# A helical minibinder for a DUF3343 protein, one swap at a time

The binder covers a surface made of one helix, neighboring strands and adjoining loops on its target, a DUF3343 domain-containing protein from a Clostridiaceae bacterium. All structures and binding outcomes described here are computed, and none was measured in a laboratory.

Target sequence: MKISSNTSNDSDLQQLFVATFFTHYGAITFCKTLRDMGDPEARMIPAPRSLSVSCGSAVIFSISFNPDTMPNEDTEGVFRIIGDDDYVQIYEN

Starting binder, 89 residues: SLSPEEVEELKEKARRARRRIKEKEPDPVRAAQFMDLARSIEAILELYRDDGDEENLREIAEILLAEAERLDYENEVTRVLREMLRRMQ

Co-folded model of the target and the binder:
């Protein structure tokens, strides 16, 4: 049994994410897609103040983010939540 | 809350407002903003019909209305959004 600090954030724990968008419509449709995929945590939120965003609507969600299939054309960025008001950017349009 | 009939009525009003934006709004930046808002009304109503989180949808609609009113209080899109929120109570 080994503990590695370099890989703990990628596969060990259930994680929460925030997606940001260029448009309100992009946020709404992303949220709908995630709910259709069965994510019980997908929800529209005001964009966190600490994130520099183009649009004030964002989506918080809990299913694993796949950058090859999940972004829509209006997705600006995706962030993993690592603490209270603490984010690591994992996708940029 | 909205009845199924009210949902369809509001969706048609949003579509009509969306079709008129280019003719009524000469500033292309503001036209794009109202296009986004109108499409968002239609999307909210679709989620409302499909058992979306009604409280969450109302909160988002309130954010959209505040933005729409700052852009143009009398705009047809703003009026549809205001009507939708009033009926969602």
């Amino acid at each position: 049994m080994k503990i590695s600090s370099n890989t703990s954030n990628d596969s060990d724990l259930q994680q929460l994410f925030v997606a940001t968008f260029f448009t309100h419509y992009g946020a709404i449709t992303f949220c709908k897609t995630l709910r259709d995929m069965g994510d019980p945590e997908a929800r529209m939120i005001p964009a966190p103040r600490s994130l520099s965003v183009s649009c004030g609507s964002a989506v918080i969600f809990s299913i694993s983010f796949n950058p090859d299939t999940m972004p829509n054309e209006d997705t600006e960025g995706v962030f993993r939540i690592i603490g209270d008001d603490d984010y690591v950017q994992i996708y940029e349009n | 809350s909205l009845s199924p009939e009210e949902v369809e009525e509001l969706k048609e009003k949003a579509r009509r407002a969306r079709r008129r934006i280019k003719e009524k709004e000469p500033d292309p930046v503001r036209a794009a903003q109202f296009m986004d808002l109108a499409r968002s009304i239609e999307a909210i109503l679709e989620l409302y019909r499909d058992d979306g989180d009604e409280e969450n949808l109302r909160e988002i609609a309130e954010i959209l209305l505040a933005e729409a009113e700052r852009l143009d209080y009398e705009n047809e899109v703003t009026r549809v959004l205001r009507e939708m929120l009033r009926r969602m109570q």

At the start, the binder's second helix lies against the target helix, meeting target residues H24, Y25, I28 and K32. Its third helix also reaches H24 and extends over the target strand carrying R43, M44 and P46. Each mutant makes one swap in the binder and is compared with the template, the best design so far. A swap is carried forward only when the mutant ranks higher.

1. What happens with D to T at position 51, in the second helix? The mutant is predicted to bind more tightly and becomes the template. The aspartate has no lasting target contact, and the threonine only grazes target R35. Nearby, however, binder D50 gains a salt bridge with target K32, and binder N56 a hydrogen bond to R35, so the benefit may come through these neighbors.

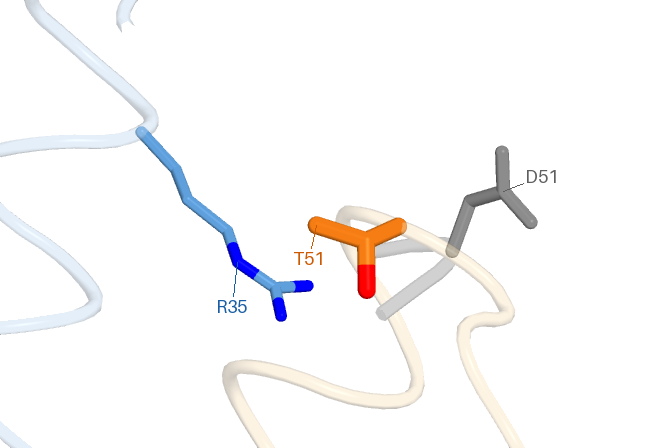
D to T at binder position 51 beside target R35, with the old side chain gray, the new one orange and the target's residues blue. Only one of the repeated predictions is pictured each time, with dashes for its possible hydrogen bonds; the text goes by what most predictions agree on, which may be fewer bonds.

2. How does E to T at position 59, in the third helix, fare? It ranks higher, and T59 is kept. The glutamate's salt bridge with target R43 gives way to threonine packing against target P46, while binder T51 settles against target R35. Binder D53 and N56 lose their polar links to R35, and N56 its packing on R43. A compact side chain beside the proline ring seems to be worth these losses.

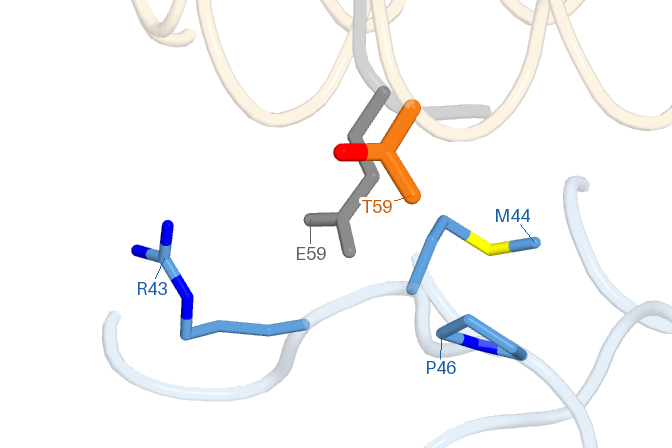
E to T at binder position 59, with target R43, M44 and P46.

3. What does E to Y at position 46, in the second helix, do? Predicted binding is weaker. The glutamate pairs with target K32, whereas the uncharged tyrosine finds no steady partner. Binder N56 also loses its hydrogen bond to the backbone of target M44, and some second-helix packing goes. These losses apparently outweigh the gains, which include a restored salt bridge between binder D53 and target R35.

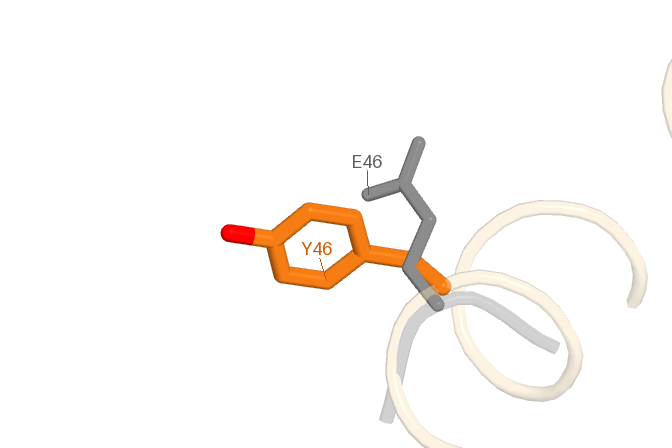
E to Y at binder position 46, with the old binder laid onto the new pose and no target residue near enough to draw.

4. What follows from D to S at position 53, in the loop between the second and third helices? This mutant ranks lower. In this template the aspartate merely brushes target R43, and the serine makes no stable contact, so direct contacts explain little. A negative charge may be useful near the target's positively charged R35 and R43.

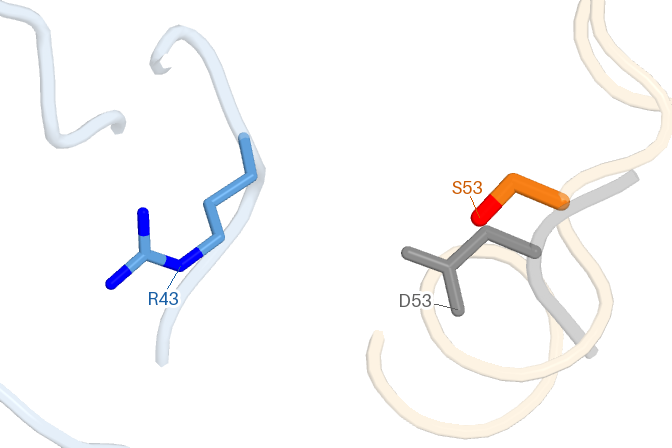
D to S at binder position 53, with target R43.

5. Where does T to F at position 59 lead? The mutant is predicted to bind far more weakly. Phenylalanine reaches target I45 as well as P46, which the threonine already covers, but binder I63 loses its own contact with P46. The ring probably crowds out its neighbor, and the return of binder D53's salt bridge with target R35 does not make up the difference.

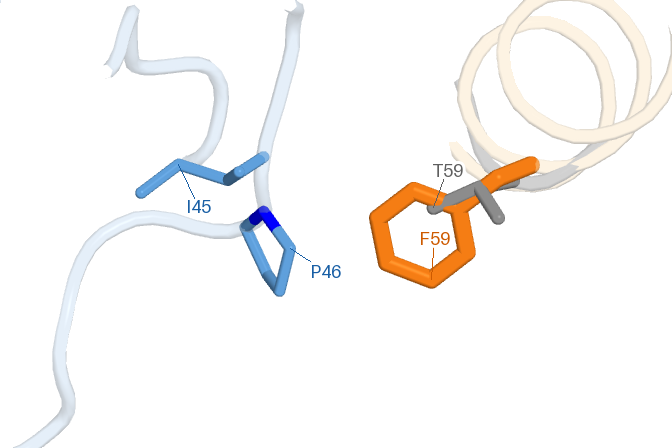
T to F at binder position 59, with target I45 and P46.

6. How does the third helix take I to F at position 60? The design ranks lower. Both side chains rest on target M44, and the differences appear at target H24, which gains packing from binder L37 but loses its hydrogen bond with binder E67. The larger ring may shift the helix enough to disturb a bond two turns away.

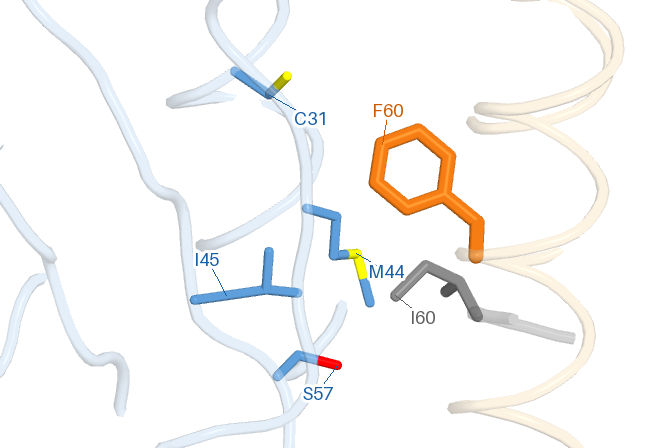
I to F at binder position 60, with target C31, M44, I45 and S57.

7. What about E to R at position 67, farther along the third helix? Binding is expected to weaken. Glutamate lies against target H24 and hydrogen-bonds to it, while arginine hardly reaches the ring. A carboxylate can accept a hydrogen bond from histidine, and the longer, positive arginine cannot fill that role, which likely explains the drop.

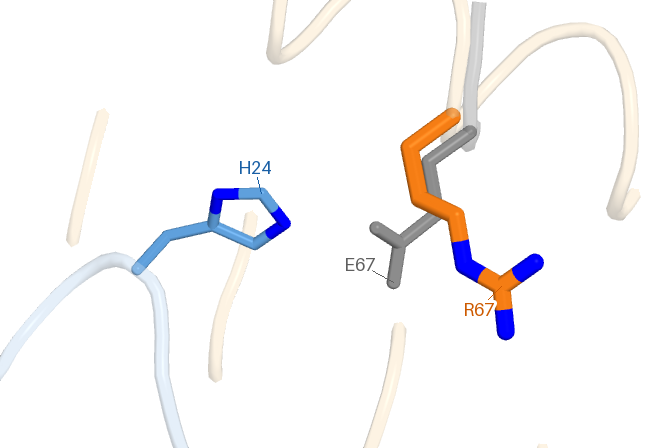
E to R at binder position 67, with target H24.

8. What is the effect of I to A at position 44, in the second helix? Tighter binding is predicted, and A44 joins T51 and T59 in the template. Alanine gives up most of the isoleucine's contact with target I28, and binder T51 eases off target R35. In return, binder S40 packs against target H24, binder N56 against target R43, and binder D53 regains its salt bridge with R35. Less bulk here may let the whole binder seat better.

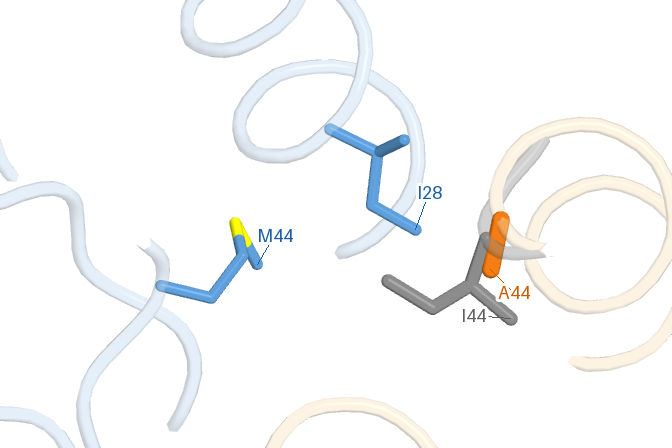
I to A at binder position 44, with target I28 and M44.

9. How does S to P at position 40, also in the second helix, turn out? It ranks below the template. Serine hydrogen-bonds to the backbone of target Y25. Proline touches target H24 and Y25 but has no hydroxyl for that bond, and it tends to distort helices. Binder D36 also loses its packing on target T23 and H24 and its bond to the H24 backbone, suggesting that positions 36 and 40 work together.

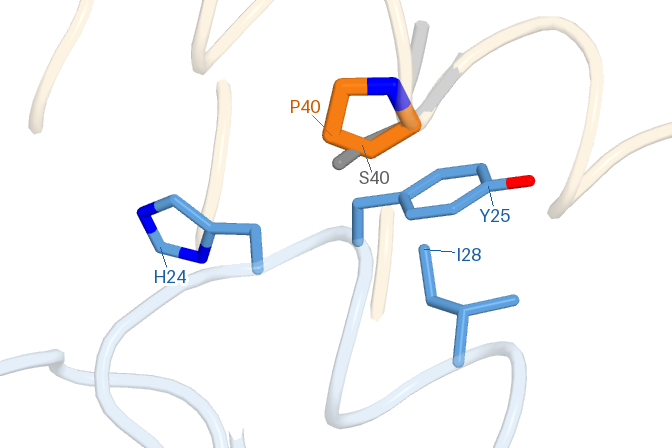
S to P at binder position 40, with target H24, Y25 and I28.

10. What comes of A to Q at position 43, in the second helix? The ranking is about the same, so A43 stays. Glutamine keeps the alanine's contacts with target Y25 and I28 and adds a hydrogen bond to target T29. That bond may only repay the cost of ordering a flexible side chain and taking it out of water.

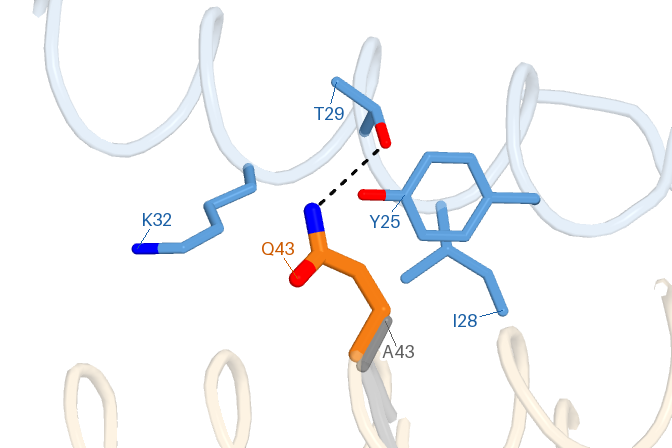
A to Q at binder position 43, with target Y25, I28, T29 and K32.

11. How does T to I at position 59 compare? Predicted binding is essentially unchanged, and the template keeps T59. The threonine now only skims target M44, I45 and P46, while isoleucine packs against M44. Both are compact and branch close to the backbone, so shape seems to matter more here than the hydroxyl.

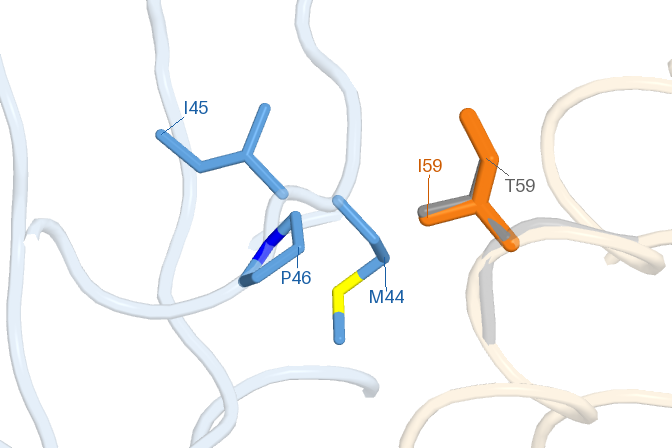
T to I at binder position 59, with target M44, I45 and P46.

12. What does S to Y at position 40 bring? The mutant ranks far lower. Tyrosine lies against target H24 and Y25, but the serine's bond to the Y25 backbone is gone, and binder D36 again lets go of target T23 and H24. New packing of binder T59 on target M44 does not compensate. Tyrosine's hydroxyl presumably sits too far out to stand in for serine's.

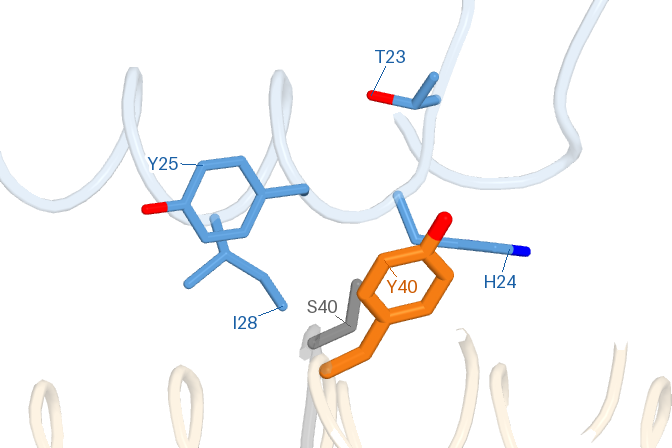
S to Y at binder position 40, with target T23, H24, Y25 and I28.

13. What happens with L to F at position 47, in the second helix? The two designs rank about level, and L47 remains. Leucine covers target C31 and K32. Phenylalanine extends that reach to target R35, but binder A43 loses contact with target I28, so the gain and the loss may cancel.

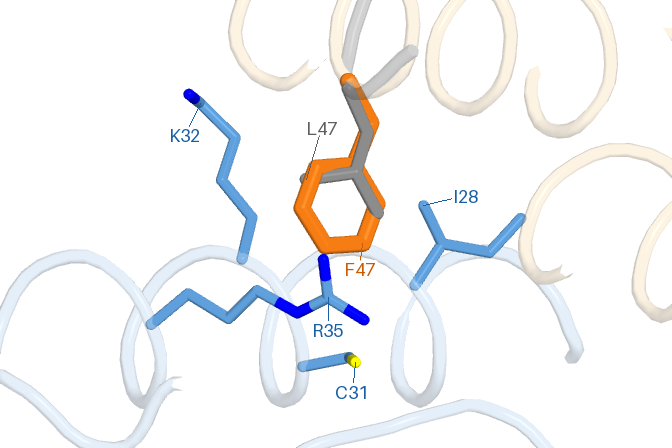
L to F at binder position 47, with target I28, C31, K32 and R35.

14. Where does A to V at position 43 leave the design? Its rank hardly moves, and the swap is not kept. Valine meets target Y25 and I28 just as alanine does, and binder A44 gains packing on I28. As with glutamine, the site appears to have room for a larger side chain without rewarding it.

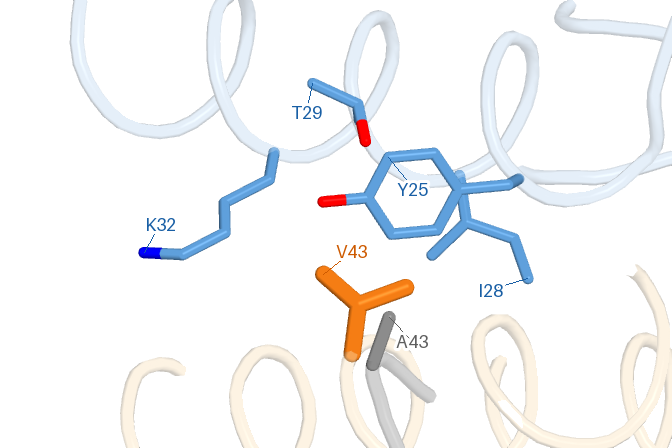
A to V at binder position 43, with target Y25, I28, T29 and K32.

15. How does I to Y at position 63, in the third helix, fare? Much weaker binding is predicted. Isoleucine fits against target I45, P46 and S57, whereas tyrosine trades S57 for target M44. Packing is also lost between binder S40, A43 and N56 and target H24, I28 and R43, respectively. Such widespread losses suggest that the long ring levers the binder out of position.

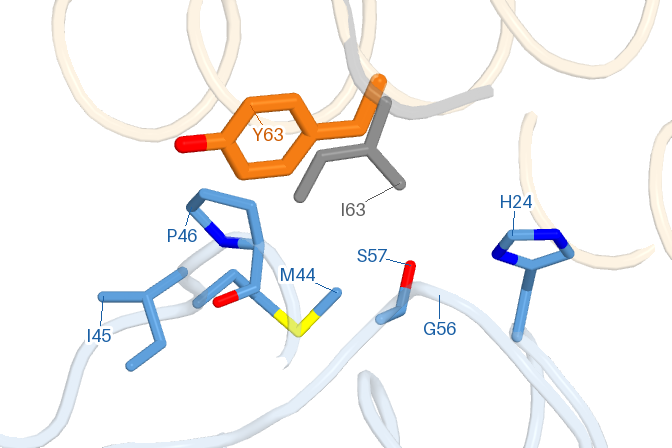
I to Y at binder position 63, with target H24, M44, I45, P46, G56 and S57.

16. What does R to A at position 18, in the first helix, do? Computed binding stays about the same, and R18 is retained. Neither side chain has a steady contact with the target, consistent with a position outside the interface.

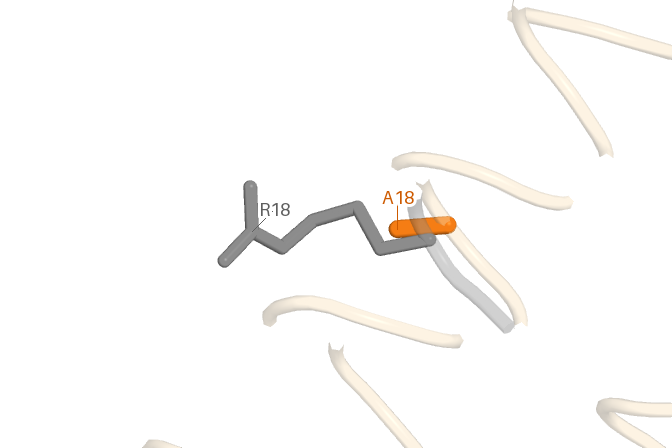
R to A at binder position 18, with no target residue close enough to show.

17. What follows from S to L at position 40? This mutant is predicted to bind far more weakly. Leucine contacts target H24 and Y25 but cannot make the serine's hydrogen bond to the Y25 backbone. Binder D36 loses its hold on target T23 and H24, as it does with proline and tyrosine. Extra packing seems a poor substitute for a small polar side chain here.

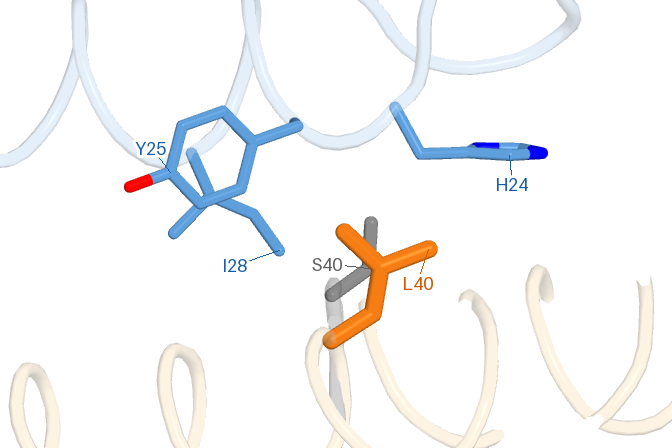
S to L at binder position 40, with target H24, Y25 and I28.

The best design overall is mutant 8, which combines D to T at position 51, E to T at position 59 and I to A at position 44. It ranks far higher than the start, and its interface is predicted with confidence.

Final binder: SLSPEEVEELKEKARRARRRIKEKEPDPVRAAQFMDLARSIEAALELYRDTGDEENLRTIAEILLAEAERLDYENEVTRVLREMLRRMQ

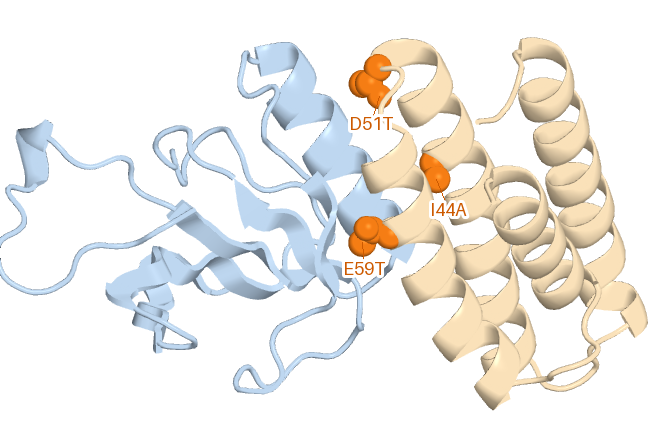
The whole final complex, with the target pale blue, the binder pale orange and the side chains that differ from the start as orange spheres.

The predictions favor a binder with well-placed polar groups around target H24 and Y25. Binder D36 and S40 hydrogen-bond to the backbone there, and binder E67 engages the histidine. Every replacement tried at 40 or 67 ranks lower, while the role of D36 is inferred from contacts alone.

Along the target strand, the predictions favor branched, nonaromatic side chains: isoleucine at binder positions 60 and 63, and threonine or isoleucine at 59. Beside them, binder N56, which is never varied, bonds to the backbone of target M44. Acidic residues at binder positions 46 and 53 appear to suit the positive patch of target K32, R35 and R43, although threonine does better than aspartate at binder position 51. Facing the target helix, binder position 44 prefers alanine to isoleucine, while 43 and 47 accept the larger residues tried without benefit.

The swaps to avoid are those that put aromatic rings at binder positions 59, 60 or 63, bulk or proline at 40, or that remove the acids at 46, 53 and 67. In these models, a side chain's own new contacts are a poor guide unless the rest of the interface holds.